# Side-chain swaps in a minibinder against an HNH endonuclease motif protein

A binder that docks against an exposed helix must cover its nonpolar side chains while accommodating the charged and hydrogen-bonding groups among them. The site considered here, on an HNH endonuclease signature motif containing protein from Enterobacterales, posed this problem. Isoleucine, alanine and phenylalanine shared a helix with lysine, arginine and histidine, and a neighbouring strand added leucine and tyrosine. All structures and outcomes below were computed by a structure prediction model, and real binding may differ.

Target sequence: MDQETLKSILKYDAFSGLFSWAVKRQKVVVGSVAGSKNSLGYVQIKISGKLYHAHRLAWLYVYGYMPEKEIDHINRIRDDNRIANLREATSQLNSLNTGIYKNNTSGSKGIYYNKRAKKWQAQILVDGKREYLGLYDDVKRADIAYRIANHFRLAKLD

Starting 64-residue minibinder: MTEEEMEEELRGVVRQAHRDGKTYNELVFDIIRAAETFPPEQWHMLFRVIPKLVRSKEMNNFVQ

Predicted complex (target, then binder):
């Protein structure tokens, strides 16, 4: 599965973290939300007889490659597949992120669509204060800005 | 551009911010701006480069 094929089948909304069907397939309506939760709380989407984890598809959709490592949910909510809530798992990131979760409200949105500006807004929580990072024409740019800032925030805590 | 070239570009940004006496937050914005100049199809490399950068000797020197 590559990004081009994925985008031909599904539409991803980075703000909601939801996939919807872009083409008619058996038993689905175009525009309807794709996927269902498994017994562990992860969302799975069946495509051509194969089950995919929605968080891995979200990464492929936004960044254009299937991650080699596991994808973690930053706020630990397994069906929250907004791109800003996903990260590639590493030992260092897991350690720093665990410390942050002990002291902060998890689940802060790092990007959202600003309707007035008609652009994606990136922001980050630093010491209880929301810091504006910028307005961007596409979600990929906003997510990169957020992730850069977040890595530096995490490193500062260490 | 290679991952190593991308990393060296960003190390240069850290060195310049240090010479300019910039704050940590100002450095973060400089890094974001520099990353925006890279080809969008290569931005996935930042997931490997940025963790290395934050632990680099340049960053250690900057925060001292």

In the starting model, the binder engaged the target mainly through its second and third helices. Helix 2 presented Tyr24, Val28, Phe29, Ile31, Ile32 and Glu36, while helix 3 presented Pro40, Trp43, His44, Leu46, Phe47, Ile50, Pro51 and Val54. Each mutant carried one swap in the binder and was compared with the reference, meaning the best design up to that point.

## Val54Phe

With Val54Phe, in helix 3, predicted binding was much weaker. Valine had rested against target Phe152 and Ala155, whereas the mutant could not be placed reliably on the target. The ring may have been too bulky for this space, although there were no dependable new contacts to confirm it.

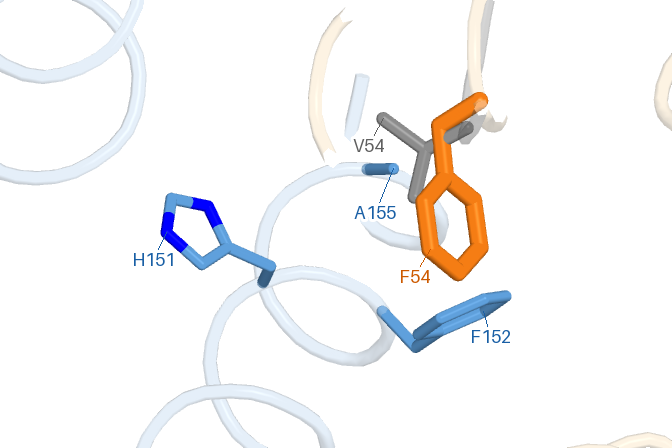
Val54Phe laid onto the earlier pose, with the old side chain in gray, the new one in orange and target His151, Phe152 and Ala155 in blue. Throughout, dashed lines are the polar contacts of just the one model drawn; the text follows the consensus of the predictions, so the two can differ.

## Phe47Val

The swap Phe47Val, also in helix 3, was predicted to be deleterious. The phenylalanine had reached target Trp59, Tyr63, Ile144 and Arg147, and with valine the docking became uncertain. A short, β-branched side chain probably could not span the distance to that surface.

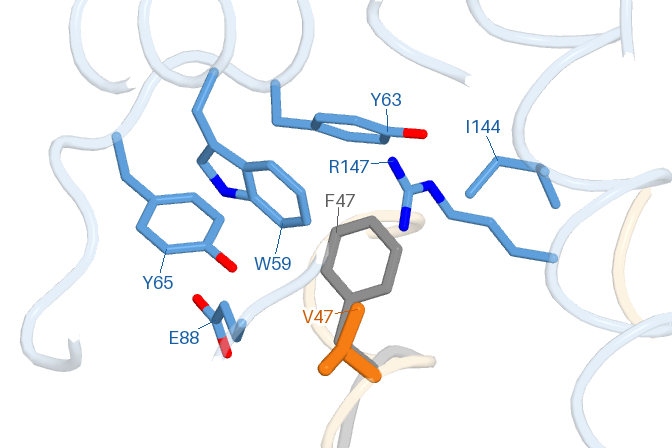
Phe47Val laid onto the earlier pose, near target Trp59, Tyr63, Ile144 and Arg147.

## Phe47Met

Phe47Met gave stronger predicted binding and became the reference. Of the ring's former partners, methionine kept only target Arg147, but elsewhere binder Arg33 gained a hydrogen bond to the backbone of target Leu133. An aromatic ring was therefore dispensable here. Methionine, longer than valine and more flexible than phenylalanine, may have kept its reach while letting helix 2 settle against the target strand.

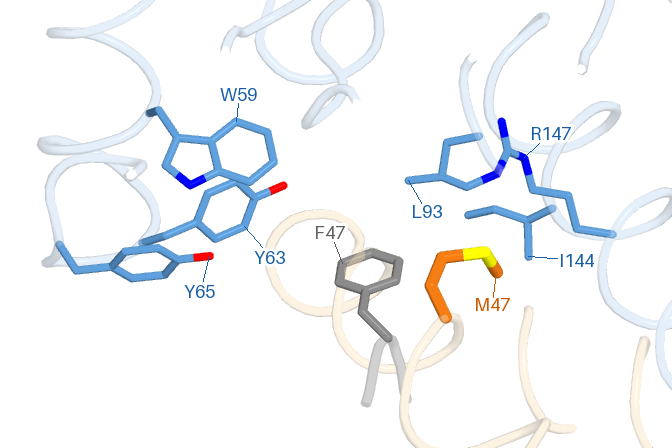
Phe47Met among target residues including Trp59, Tyr63, Ile144 and Arg147.

## Glu41Ser

Near the start of helix 3, Glu41Ser was predicted to be beneficial, and it was carried forward with Met47. Neither glutamate nor serine made a persistent contact with the target, so the contacts did not explain the gain.

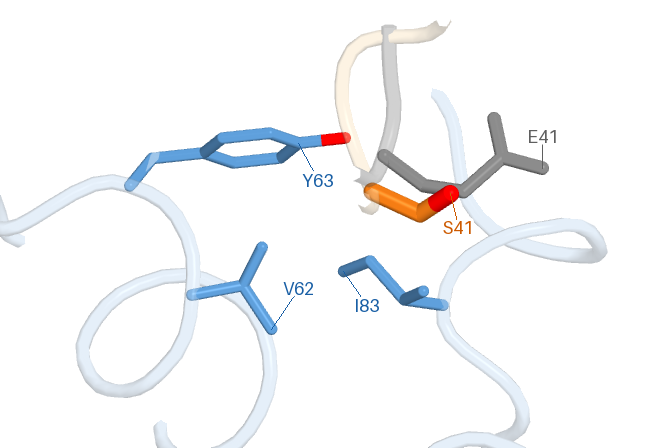
Glu41Ser, with the old binder laid onto the new pose and target Val62, Tyr63 and Ile83 drawn.

## Tyr24Phe

Tyr24Phe, in helix 2, made predicted binding much weaker. Tyrosine had lain against target Phe152 and Lys156 and formed a hydrogen bond to the Phe152 backbone. The mutant docked differently, with its phenylalanine beside target Lys140 and Ile144 at the other end of the target helix. Because the swap removed only a hydroxyl group, that hydrogen bond probably helped to fix the binder's orientation.

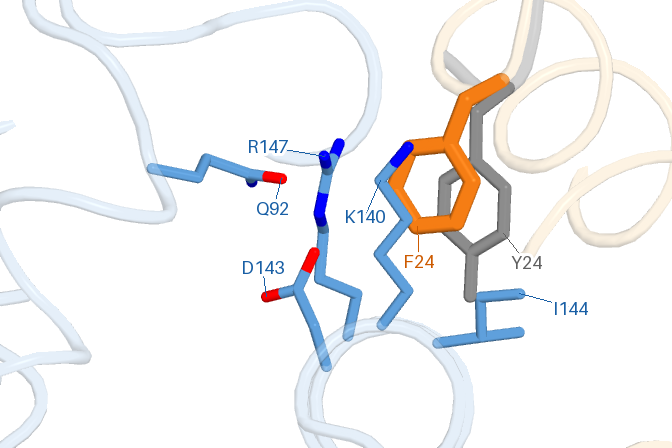
Tyr24Phe, with the old binder laid onto the new pose, near target Lys140, Ile144 and Arg147.

## Ile32Leu

Predicted binding was weaker after the helix 2 swap Ile32Leu. Isoleucine had sat against target Ala145 and Ile148, while leucine met Ala84, Ile148 and His151 in a different binding arrangement. These side chains are isomers of similar hydrophobicity, which suggested that shape, particularly branching close to the backbone, mattered at this position.

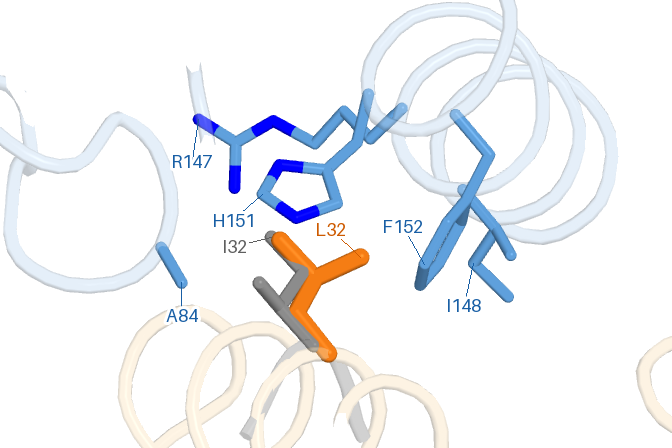
Ile32Leu in the mutant's pose, with target residues including Ala84, Ile148 and His151.

## Val54Ile

The Val54Ile swap was predicted to be deleterious. In the current reference, valine touched target His151, Phe152 and Ala155, and isoleucine kept the same partners. The binder shifted, however, bringing its Ile50 against target Phe152. The contacts alone did not account for the loss, but together with Val54Phe the result suggested little room for anything larger than valine.

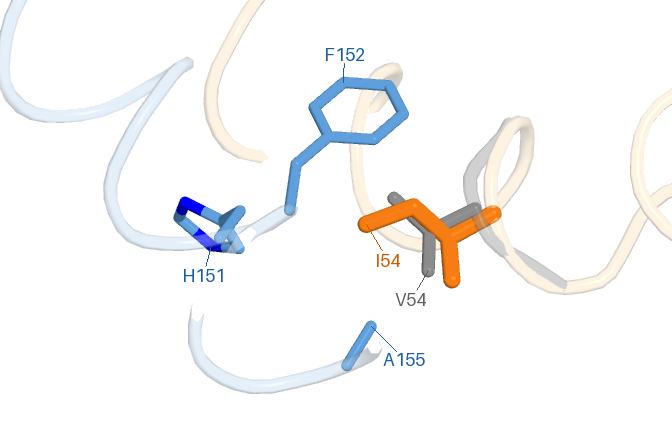
Val54Ile in the mutant's pose, beside target His151, Phe152 and Ala155.

## Glu36Arg

Reversing a charge in helix 2 with Glu36Arg led to weaker predicted binding. Glutamate had lain against target Tyr136 and hydrogen-bonded to it, while its backbone bonded to target Arg141. The mutant adopted another pose, in which arginine hydrogen-bonded to target His151 and touched both it and Phe152. Arginine cannot replace a carboxylate as a hydrogen-bond acceptor, and its positive charge may also have been unfavourable near Arg141.

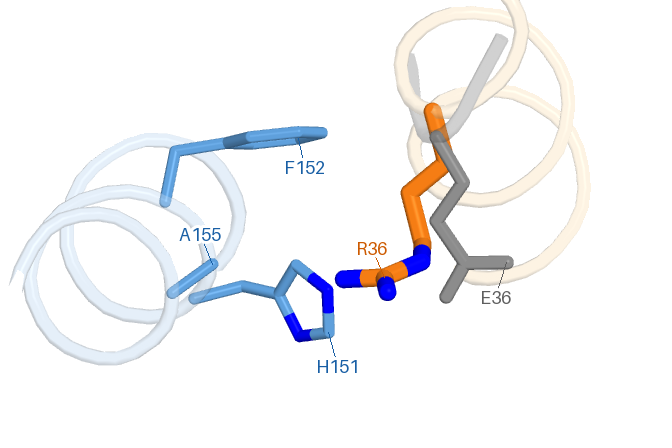
Glu36Arg in the mutant's pose, with target His151, Phe152 and Ala155.

## His44Tyr

His44Tyr, in helix 3, was predicted to be strongly deleterious. Although histidine had touched target Tyr65 in the starting design, it had no lasting contact in the current reference, and tyrosine made none either. The binder docked differently, for reasons that the contacts at this position did not reveal.

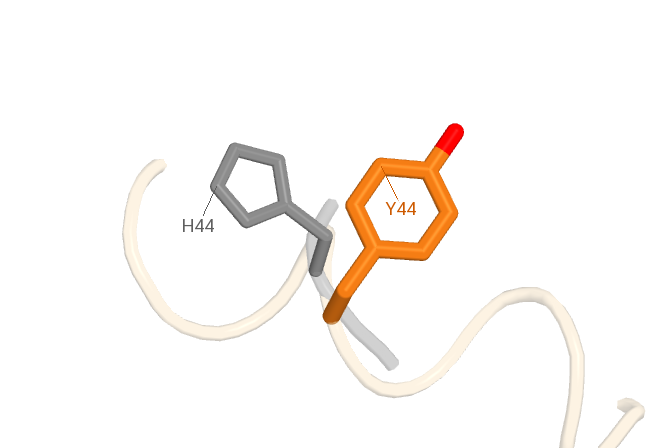
His44Tyr in the mutant's pose, with no target residue close enough to be drawn.

## Glu36Trp

For the Glu36Trp mutant, predicted binding was much weaker. Tryptophan still leaned on target Tyr136, but the hydrogen bond to that residue was lost, as was the backbone bond to target Arg141. The binder shifted, and its Ile31 gained contact with target Ile148. As with arginine, the likely inference was that the position needed glutamate's polar interactions, for which extra nonpolar surface was a poor substitute.

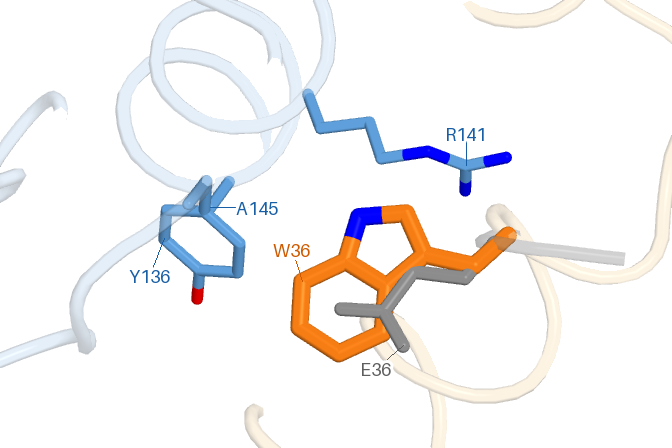
Glu36Trp in the mutant's pose, beside target Tyr136, Arg141 and Ala145.

## Asn25Met

Predicted binding became stronger with Asn25Met, in helix 2, which joined Met47 and Ser41 in the reference. Asparagine had no stable partner on the target, whereas methionine reached target Glu131 in the strand. The longer side chain plausibly lay along the methylene groups of that glutamate, extending the edge of the interface.

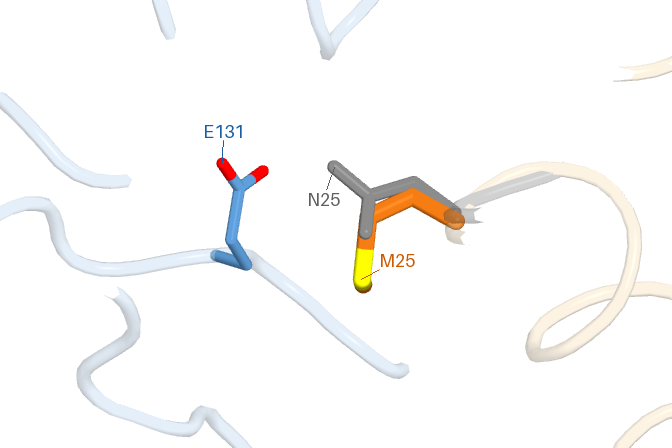
Asn25Met in the mutant's pose, next to target Glu131.

## Phe29Leu

One helical turn further on, Phe29Leu was predicted to be beneficial and was also retained. Phenylalanine had contacted target Phe15 and Leu133, and leucine kept only Leu133. The smaller aliphatic side chain may have fitted more comfortably against the strand. As at position 47, touching more target residues had not meant a better prediction.

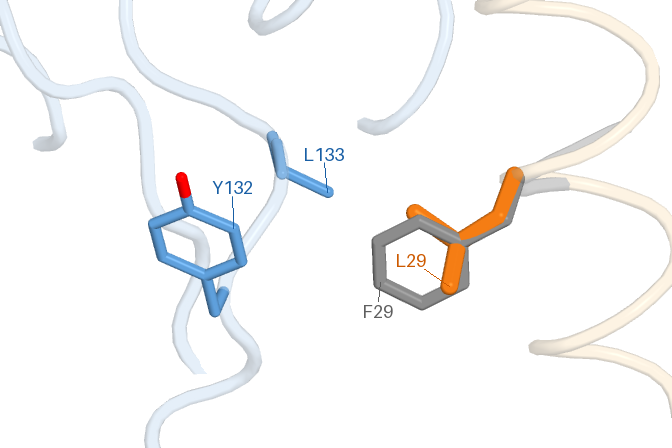
Phe29Leu in the mutant's pose, with target Tyr132 and Leu133.

## Ile32Met

Ile32Met resulted in much weaker predicted binding. In the reference, isoleucine bridged target Leu133 on the strand and Ala145 and Ile148 on the helix. Methionine instead lay against target Ala84, Arg147, Ile148 and His151 in a rearranged complex. Both leucine and methionine had thus changed the docking, supporting the inference that isoleucine's compact shape helped to seat the binder.

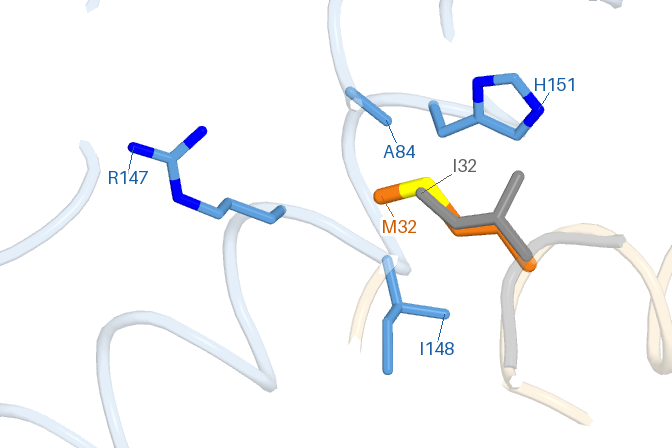
Ile32Met in the mutant's pose, among target Ala84, Arg147, Ile148 and His151.

## Phe38Arg

In the loop between helices 2 and 3, Phe38Arg was predicted to be deleterious. The backbone of Phe38 had hydrogen-bonded to target Arg141, which the new arginine only grazed. Binder Arg33 also lost its bond to the backbone of target Leu133. Repulsion between the arginines, or a change in loop conformation, could have disturbed these interactions.

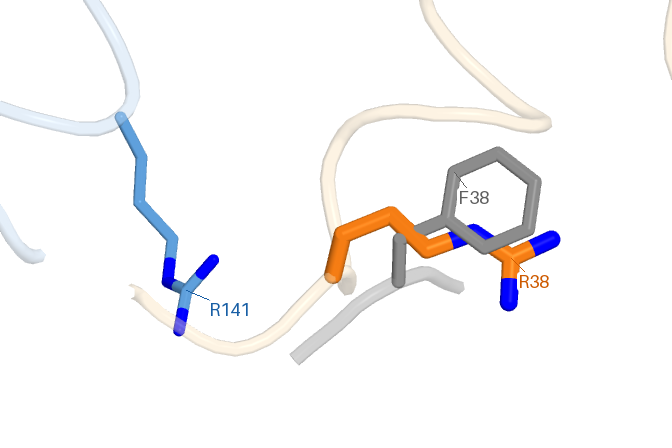
Phe38Arg beside target Arg141.

## Val28Ile

The helix 2 swap Val28Ile was predicted to be neutral, and the reference kept valine. Both side chains contacted target Ala149 and Phe152, although the binder shifted in the mutant. The added methyl group appeared to be accommodated without offering an advantage.

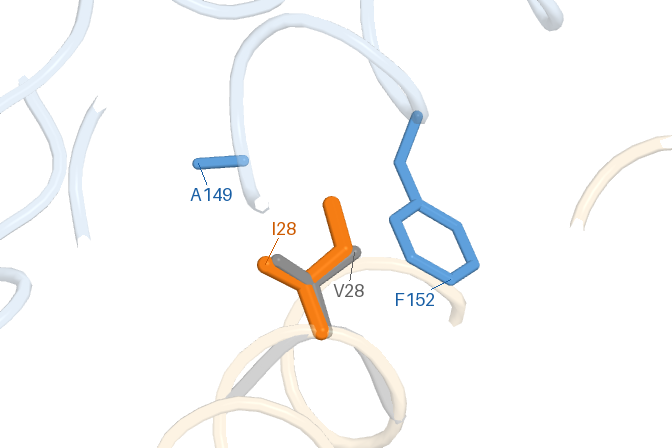
Val28Ile in the mutant's pose, with target Ala149 and Phe152.

## Val54Ala

Val54Ala left predicted binding essentially unchanged and was not adopted. Alanine kept the contact with target Phe152 but lost His151 and Ala155, while a shift brought binder Ile50 against Phe152. This adjustment may have offset the loss, though the same new contact had not rescued Val54Ile. Across the swaps at this position, excess bulk seemed more costly than reduced contact.

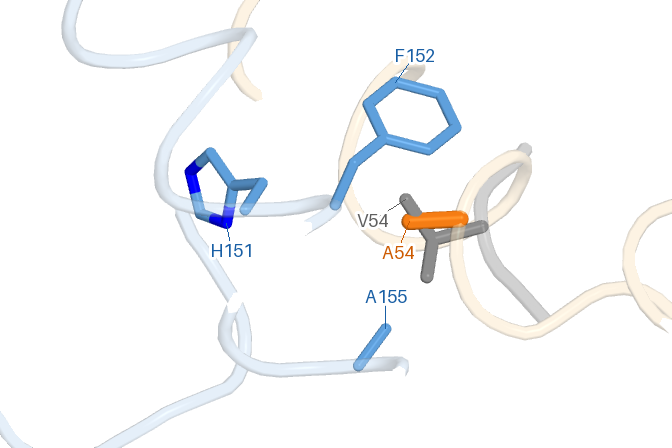
Val54Ala in the mutant's pose, beside target His151, Phe152 and Ala155.

## Asn25Met, Phe29Leu, Glu41Ser and Phe47Met together

The best design combined Asn25Met, Phe29Leu, Glu41Ser and Phe47Met. Its predicted binding was much stronger than that of the starting minibinder, and its interface was modelled with confidence.

Final sequence: MTEEEMEEELRGVVRQAHRDGKTYMELVLDIIRAAETFPPSQWHMLMRVIPKLVRSKEMNNFVQ

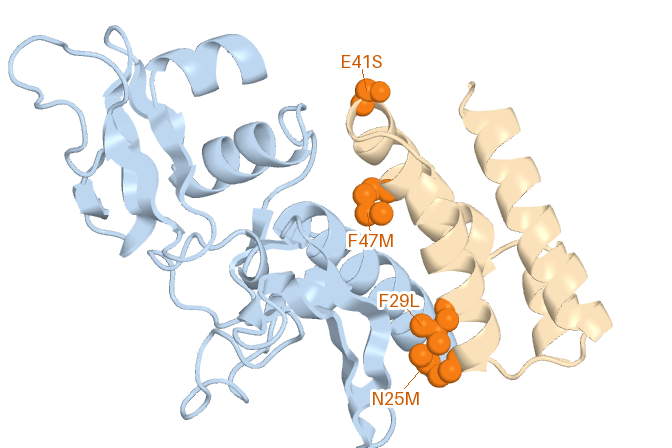
The final complex, with the target in pale blue, the binder in pale orange and the side chains that differ from the start as orange spheres.

## What the predictions favoured

The predictions favoured a nonpolar binder face along the target helix, from Ile144 to Ala155. Binder Val28, Ile31, Val54 and Met59 gathered around target Phe152, Ile50 and Pro51 met target His151, and Trp43 covered target Lys140, Arg141 and Ile144. Of these, only positions 28 and 54 were varied: the former accepted valine or isoleucine, and the latter valine or alanine. Isoleucine was preferred at binder position 32, between the target helix and strand, with leucine at 29 and methionine at 25 along the strand. Methionine was favoured at 47, where it finally touched target Ile144 and Arg147, and serine at 41, without an evident contact.

Hydrogen bonds flanked this face. The models favoured tyrosine at binder position 24, bonded to the backbone of target Phe152, and glutamate at 36, bonded to target Tyr136. Further bonds linked binder Arg33 to the backbone of target Leu133, and the binder backbone at 36 and 38 to target Arg141. The predictions argued against removing the hydroxyl at 24, substituting leucine or methionine at 32, shortening 47 to valine or enlarging 54. They also disfavoured arginine at 36 or 38, tryptophan at 36 and tyrosine at 44.